# Notes on a three-helix minibinder against a C-type lectin domain protein

The target was a C-type lectin domain-containing protein from Cellia, possibly shown here as a single domain. C-type lectin domains are a widespread fold, and many of them bind sugars.

Target sequence: MVMNQVYVAFLHPLNFFESWQECNINGGYLASIESPAEQALVEKAMAKARNQTAVYYVGGTAIGRDGRWMWIGLNKEFAHRGYRNFYHDELNNISRGQNCLTVGNWDKPNRGKWDELECTTKVDGYICAFPVVADSAFVDARG

The binder was an 85-residue minibinder built from helices.

Starting binder sequence: DDDDDEITEEEREILAELARLLSELAALVASGDASEAAVEKLFDEFAELISSSHSTVSPSTRSQFARYFGQALALLRQYARRQAQ

The structures and all effects on binding described here were computed by a prediction model, not measured.

The site centred on a target strand running from Val6 to Leu11, flanked by Phe130 and Pro131. The chain start at Met1, the helix carrying Lys44 and Lys48, and the loop at Ala49 and Arg50 bordered it. Binder helix 2 lay along the strand and the lysines, while helix 3 covered Phe130 and Val132.

## The strand edge at Ala9 and Leu11

The first mutant, with threonine in place of Ser51 and glutamate in place of Gln83, showed much reduced predicted binding to the target. Ser51, on helix 2, had used its side chain to hydrogen-bond the backbone of the target's Ala9, and had packed against Lys48 and Ala49. Thr51 touched Ala9 and Ala49 but lost that bond, which may have contributed. Glu83, on helix 3, made only a marginal contact with Met1. The two mutations came together, so neither could be blamed, and the starting design remained the working design.

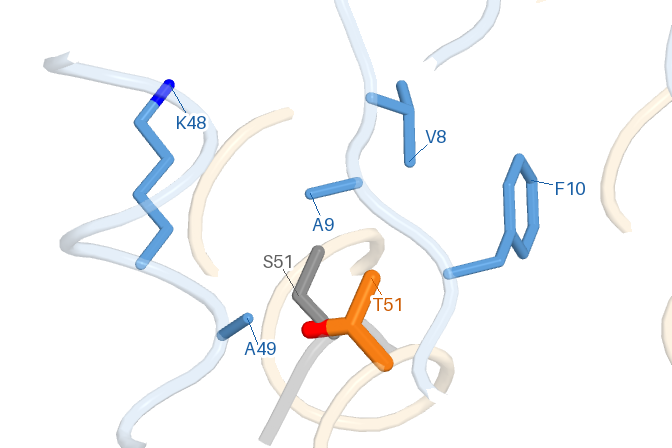
Threonine (orange) in place of the binder's Ser51 (gray), with target residues Val8, Ala9, Phe10, Lys48 and Ala49 in blue. Each close-up shows one of several predicted models, with close polar atoms joined by dashes; the text counts only contacts that most of the models share.

Glycine in place of Ser55 and leucine in place of Phe69, both in the binder: likely a better binder than the working design, by computation. On helix 2, Ser55 had paired backbone to backbone with the target's Leu11, and Gly55 kept that bond without the side chain's packing. On helix 3, Phe69 had rested on Val8 and Phe130; Leu69 met Phe10 and Phe130 instead. Arg62 gained a contact with His12, while Arg77 lost a hydrogen bond to the backbone of Gly27. The smaller side chains seemed sufficient here, though their separate effects were unknown. Both mutations were carried forward.

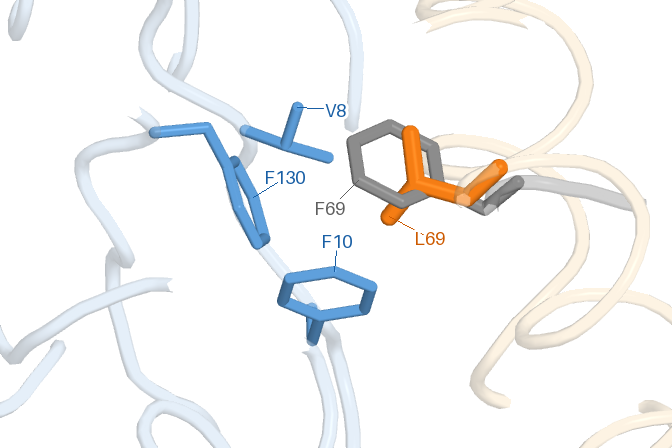
Leucine in place of the binder's Phe69, with target residues Val8, Phe10 and Phe130.

## The Met1 end and the outer face of helix 3

With leucine in place of Glu36 and lysine in place of Tyr79, the target was predicted to be held far more weakly. In the working design, Glu36 packed on the target's Met1 and Val2 and hydrogen-bonded the backbones of Val2 and Met3. Tyr79, on helix 3, had no steady target contact. The mutant could not be placed reliably, so its new contacts stayed unknown. Leucine's inability to form Glu36's hydrogen bonds was one possible cause. The working design was unchanged.

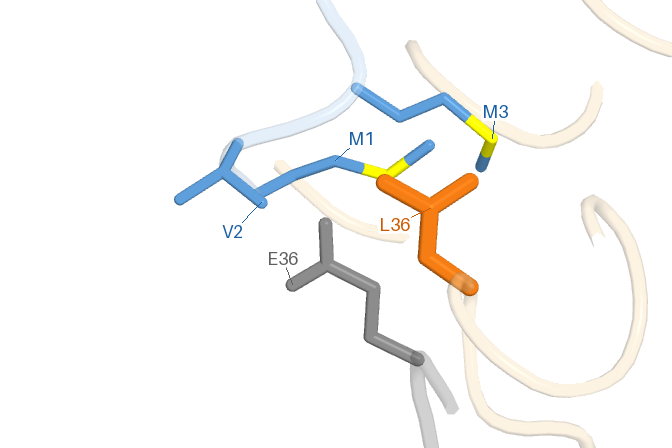
Leucine in place of the binder's Glu36, laid onto the earlier design's placement, with target residues Met1, Val2 and Met3.

If the binder took on asparagine in place of Ser52 and arginine in place of Tyr79, its engagement with the target would likely be badly impaired, according to the model. Ser52, on helix 2, had packed against the target's Arg50, and Tyr79 had again touched nothing steadily. No dependable arrangement emerged for this mutant either, so the contacts could not explain the loss or divide it between the two mutations. Neither was kept.

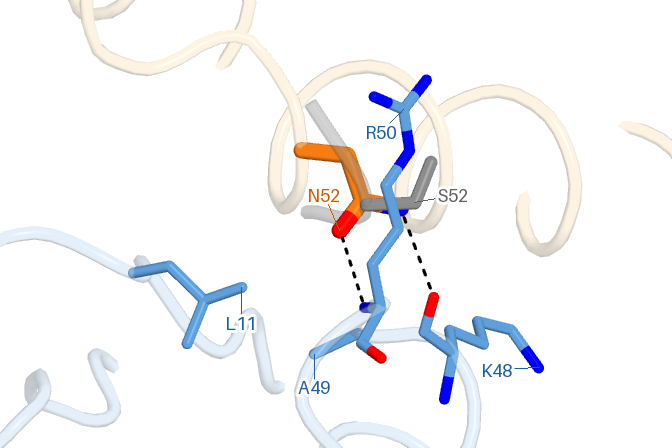
Asparagine in place of the binder's Ser52, with target residues Leu11, Lys48, Ala49 and Arg50.

Predicted binding after methionine in place of Glu36 and phenylalanine in place of Leu73 was much weaker. Met36 touched only the target's Val2, giving up Glu36's contact with Met1 and both hydrogen bonds. On helix 3, Phe73 kept Leu73's contact with Phe130 and added Val6, but neighbouring Leu69 lost Phe130. The missing polar contacts at position 36 may have mattered, though the pair was not separated. Both mutations were dropped.

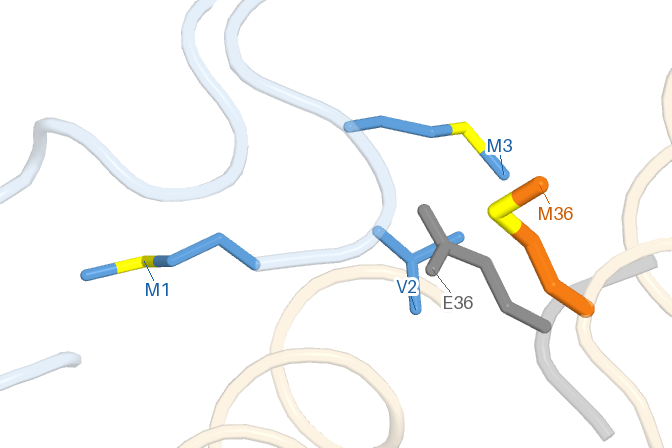
Methionine in place of the binder's Glu36, with target residues Met1, Val2 and Met3.

The mutant with leucine in place of Arg62 and phenylalanine in place of Arg77 showed much reduced predicted binding to the target. Both arginines sat on helix 3: Arg62 packed on the target's His12, while Arg77 hydrogen-bonded the backbone of Pro131 and lay against Val132. The model settled on no trustworthy placement for the mutant. Phenylalanine's side chain could not replace Arg77's hydrogen bond, a plausible but unisolated cause. The working design kept both arginines.

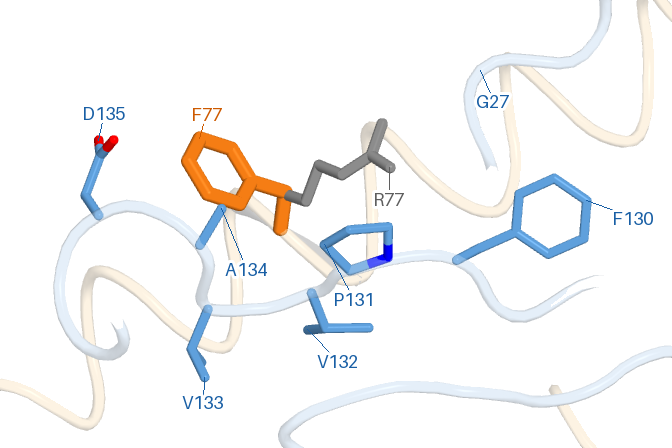
Phenylalanine in place of the binder's Arg77, laid onto the earlier design's placement, with target residues Gly27, Phe130, Pro131, Val132, Val133, Ala134 and Asp135.

## The Lys48 to Arg50 turn and the His12 corner

Threonine in place of Ser51 and asparagine in place of Ser52, both in the binder: likely a better binder than the working design, by prediction. Thr51 kept the side-chain hydrogen bond to the backbone of the target's Ala9, packed on Ala9 and Ala49, and gained a backbone-to-backbone bond with Leu11. Asn52 hydrogen-bonded the backbones of Lys48 and Arg50, where Ser52 had only packed on Arg50. Elsewhere, Phe43 gained Val8 and His54 gained a hydrogen bond to His12, while Glu48 lost its salt bridge with Arg50. The added polar contacts probably helped. Each mutation had appeared earlier in a much poorer mutant, but with a different partner. Both were now carried forward.

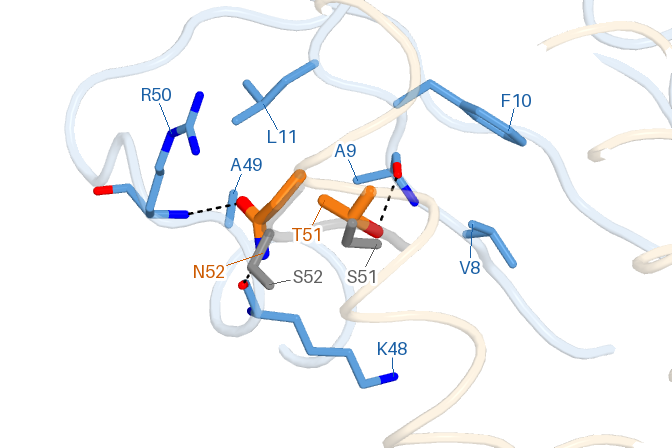
Threonine and asparagine in place of the binder's Ser51 and Ser52, with target residues Val8, Ala9, Phe10, Leu11, Lys48, Ala49 and Arg50.

With tyrosine in place of His54 and serine in place of Ala66, the target was predicted to be held about equally tightly. His54, on helix 2, had packed on the target's Phe10 and His12 and hydrogen-bonded His12. Tyr54 kept the packing, added Glu22, and hydrogen-bonded Glu22 and Asn26 instead. Ser66, on helix 3, gained a hydrogen bond to Asn26. One set of polar contacts may simply have replaced another. The working design stood.

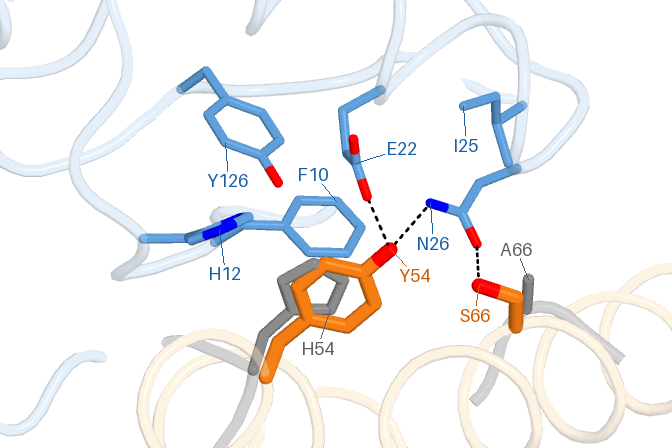
Tyrosine in place of His54 and serine in place of Ala66 in the binder, with target residues Phe10, His12, Glu22, Ile25, Asn26 and Tyr126.

## The greasy floor and the lysine pair

If the binder took on tyrosine in place of Leu73 and histidine in place of Leu76, its engagement with the target would likely be badly impaired, the model indicated. Both residues faced the target from helix 3. Tyr73 still packed on Phe130, and His76 still reached Val6 and Val132, but Phe43 lost Val8. More polar side chains may have suited this oily surface poorly. Neither mutation was kept.

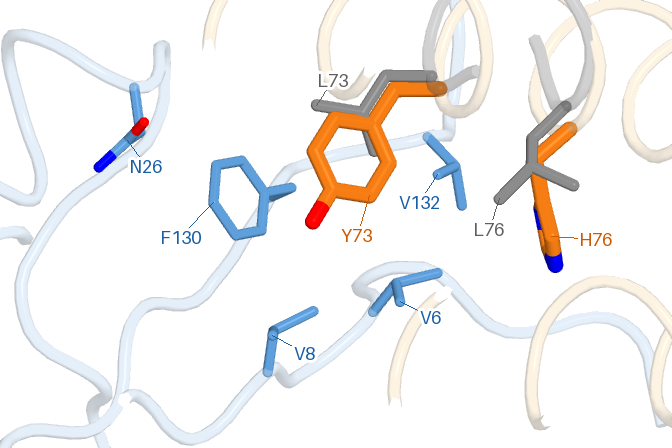
Tyrosine in place of Leu73 and histidine in place of Leu76 in the binder, with target residues Val6, Val8, Asn26, Phe130 and Val132.

Predicted binding after valine in place of Gly55 and phenylalanine in place of Arg77 was much weaker. Val55 packed on the target's His12 but lost Gly55's backbone bond with Leu11. Phe77 packed on Val132 and Val133 but lost Arg77's hydrogen bond to the backbone of Pro131. Extra packing apparently did not repay the lost polar contacts. The working design retained Gly55 and Arg77.

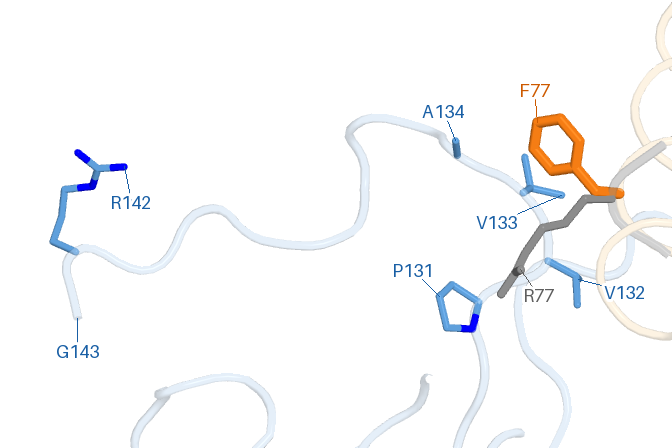
Phenylalanine in place of the binder's Arg77, with target residues Pro131, Val132, Val133, Ala134, Arg142 and Gly143.

The mutant with glutamine in place of Asp44 and leucine in place of Arg62 showed much reduced predicted binding to the target. Asp44, on helix 2, had formed salt bridges with the target's Lys44 and Lys48. Gln44 still packed on Lys48, but, being uncharged, could form neither bridge. Leu62 scarcely met His12, and the whole binder shifted. The lost charge pairing was a likely contributor, although Arg62 had changed too. Both mutations were set aside.

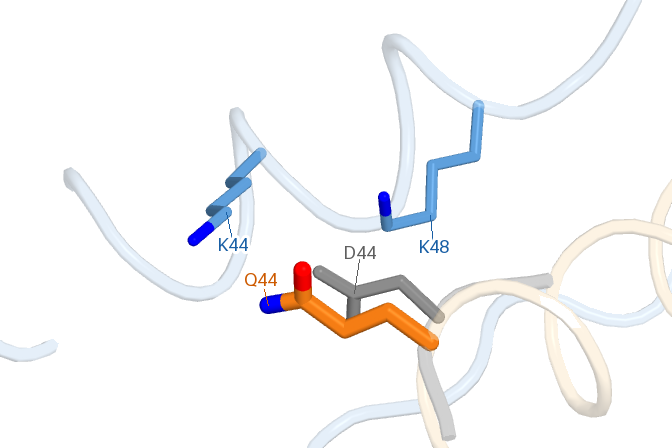
Glutamine in place of the binder's Asp44, with target residues Lys44 and Lys48.

Tryptophan in place of Ile50 and tryptophan in place of Thr51, both in the binder: likely a much poorer binder than the working design, by computation. Ile50 had packed on the target's Phe10, and Thr51 had sat beside Ala9 and Ala49 while bonding to Ala9 and Leu11. No credible placement was found for the mutant. Two bulky side chains may have been too large for this stretch of helix 2, but the contacts could not confirm it. The working design was unchanged.

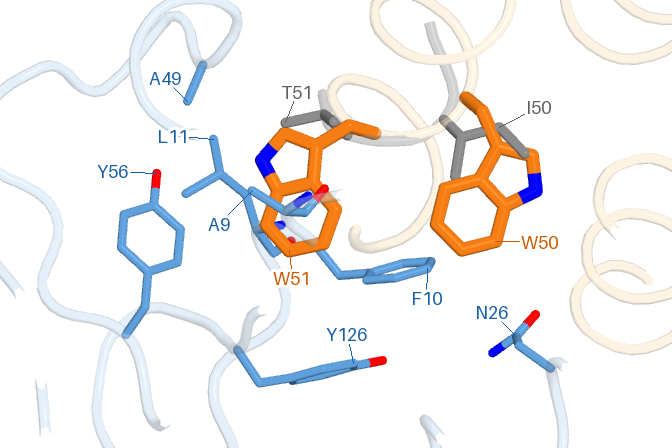
Tryptophan in place of the binder's Ile50 and Thr51, laid onto the earlier design's placement, with target residues Ala9, Phe10, Leu11, Asn26, Ala49, Tyr56 and Tyr126.

## Position 51 and its surroundings

With serine in place of Thr51 and serine in place of Ala66, the target was predicted to be held more weakly. Ser51 kept both hydrogen bonds, to the target's Ala9 and Leu11, but lost the packing on Ala9 and Ala49. Ser66 again bonded to Asn26. Serine lacks threonine's methyl group, which may explain the lost packing. Thr51 and Ala66 stayed.

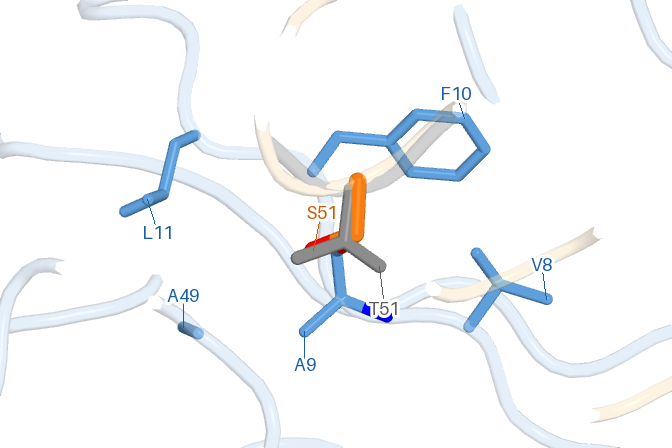
Serine in place of the binder's Thr51, with target residues Val8, Ala9, Phe10, Leu11 and Ala49.

If the binder took on serine in place of Glu36 and isoleucine in place of Thr51, its engagement with the target would likely be badly impaired, by prediction. Ile51 packed on the target's Ala9, Lys48 and Ala49 but lost both of Thr51's hydrogen bonds. Its side chain could not make the polar one, a plausible weakness. Glu36 had by now only grazed Met1 and Val2, and Ser36 barely reached Met1. Phe43, Leu69 and Leu76 also lost contacts. Neither mutation was adopted.

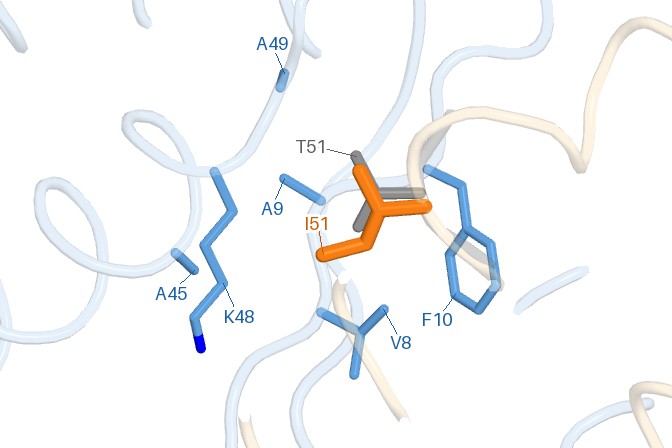
Isoleucine in place of the binder's Thr51, with target residues Val8, Ala9, Phe10, Ala45, Lys48 and Ala49.

Predicted binding after methionine in place of Glu40 and serine in place of Asn52 was weaker. Met40, on helix 2, packed on the target's Met3 but gave up Glu40's salt bridge with Lys44. Ser52 made no steady contact, losing Asn52's hydrogen bonds to the backbones of Lys48 and Arg50. Either loss of polar contact could have contributed. The working design kept Glu40 and Asn52.

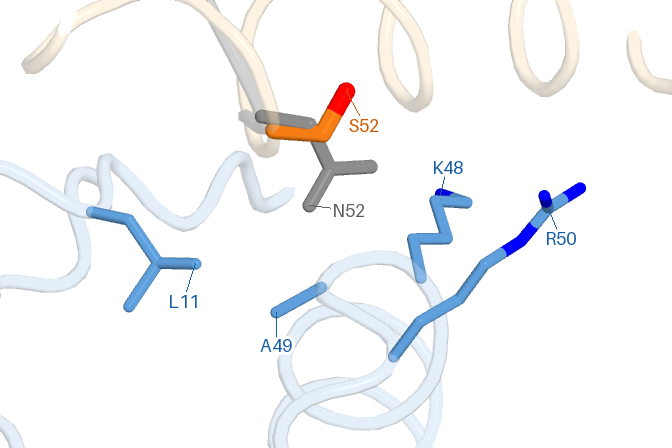
Serine in place of the binder's Asn52, with target residues Leu11, Lys48, Ala49 and Arg50.

The mutant with leucine in place of Thr51 and histidine in place of Leu69 showed much reduced predicted binding to the target. Leu51 packed on the target's Ala9, Phe10, Leu11 and Ala49 and kept the backbone bond with Leu11, but not the side-chain bond to Ala9. His69 packed on Val8 and Phe130, losing Asn26. Leucine's nonpolar side chain could not restore the Ala9 bond, perhaps part of the cost. Both mutations were dropped.

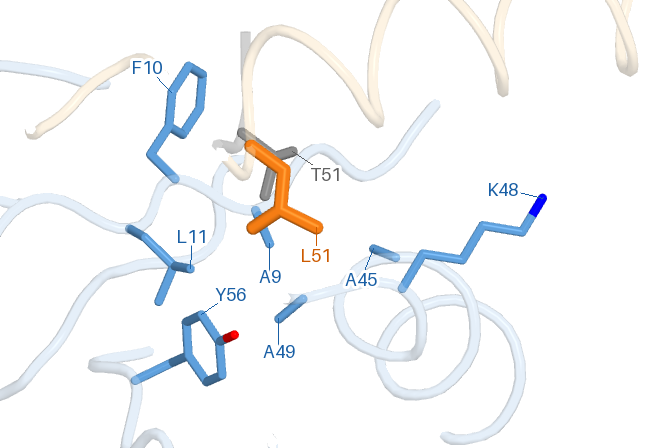
Leucine in place of the binder's Thr51, with target residues Ala9, Phe10, Leu11, Ala45, Lys48, Ala49 and Tyr56.

## The Glu22 corner and the Met1 to Lys44 edge

Glutamine in place of Arg12 and tyrosine in place of His54, both in the binder: likely on par with the working design, by prediction. Position 12, on helix 1, had no steady target contact before or after. Tyr54 packed on the target's Phe10, His12, Glu22 and Asn26, and hydrogen-bonded the last two in place of His12. As before, the exchange of polar partners may have balanced out. Neither mutation was carried forward.

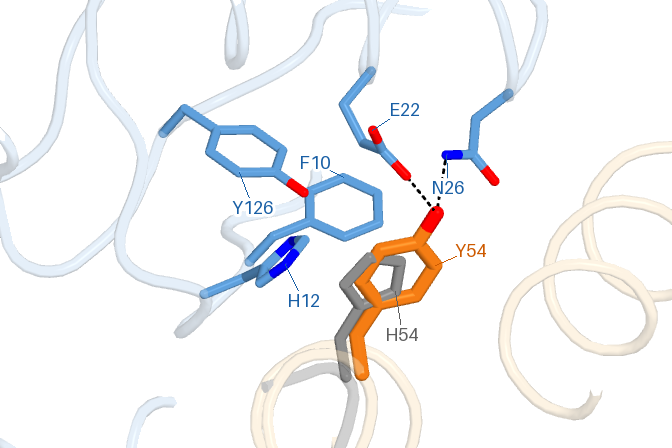
Tyrosine in place of the binder's His54, with target residues Phe10, His12, Glu22, Asn26 and Tyr126.

With aspartate in place of Glu40 and tryptophan in place of Phe43, the target was predicted to be held about equally tightly. Asp40 packed on the target's Met1 but lost the salt bridge with Lys44; its shorter side chain may not have reached. Trp43, also on helix 2, kept Phe43's contacts with Val6 and Val8, as another large aromatic could. The working design kept Glu40 and Phe43.

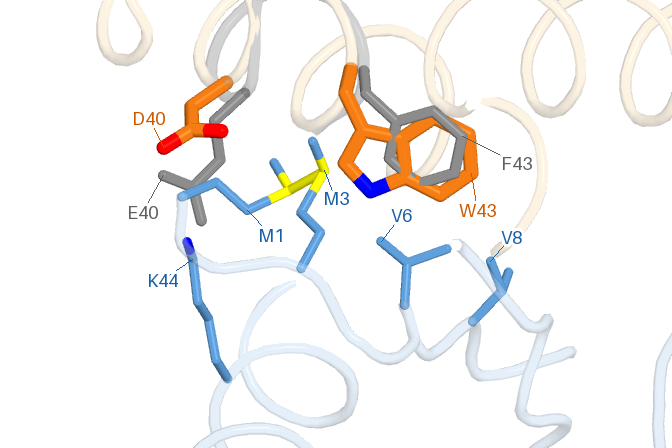
Aspartate in place of Glu40 and tryptophan in place of Phe43 in the binder, with target residues Met1, Met3, Val6, Val8 and Lys44.

The best design overall was therefore the one carrying Thr51, Asn52, Gly55 and Leu69. Its predicted binding was far better than the starting design's, and its interface was predicted with confidence.

Final binder sequence: DDDDDEITEEEREILAELARLLSELAALVASGDASEAAVEKLFDEFAELITNSHGTVSPSTRSQFARYLGQALALLRQYARRQAQ

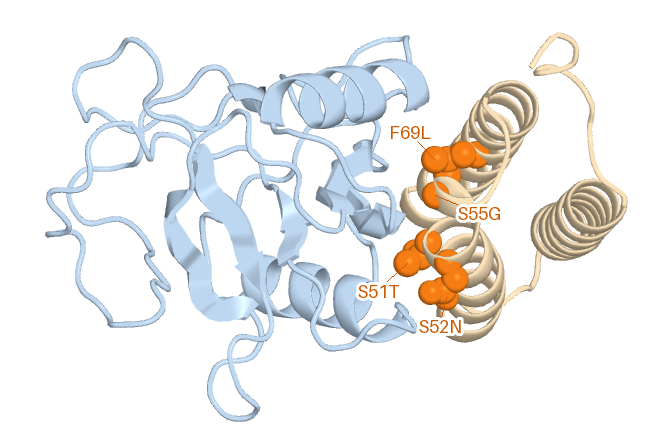
The whole final complex, with the target in pale blue, the binder in pale orange, and the side chains that differ from the start as orange spheres.

## What this target wants from a binder

The predictions favor a helix 2 that combines small, polar and oily side chains. Position 51 suited threonine, which can both hydrogen-bond to Ala9 and pack on Ala9 and Ala49. Serine, isoleucine, leucine and tryptophan all accompanied losses there, though always beside another mutation. Asparagine at 52 looked useful alongside Thr51, bonding to the Lys48 and Arg50 backbones. Glycine at 55 preserved the Leu11 backbone bond; valine appeared in a much poorer mutant.

Near the lysines, acidic Asp44 is worth keeping. Glu40 is less clear-cut: its salt bridge was lost without a predicted penalty when aspartate came with Trp43. An aromatic at 43 suited Val6 and Val8, and either histidine or tyrosine served at 54.

On helix 3, leucines at 69, 73 and 76 suited the oily surface around Val6, Phe130 and Val132. Arg77 deserves protection, since phenylalanine there twice accompanied a large predicted loss. Leucine for Arg62 did too, but each time beside another suspect change.

Some cautions remain tentative. Every replacement of Glu36 coincided with a large loss, yet its contacts had faded in the final design. Lysine or arginine at 79 also coincided with large losses, without contacts to explain them. Overall, the predictions favor keeping the polar contacts to the target's backbone over trading them for extra greasy packing.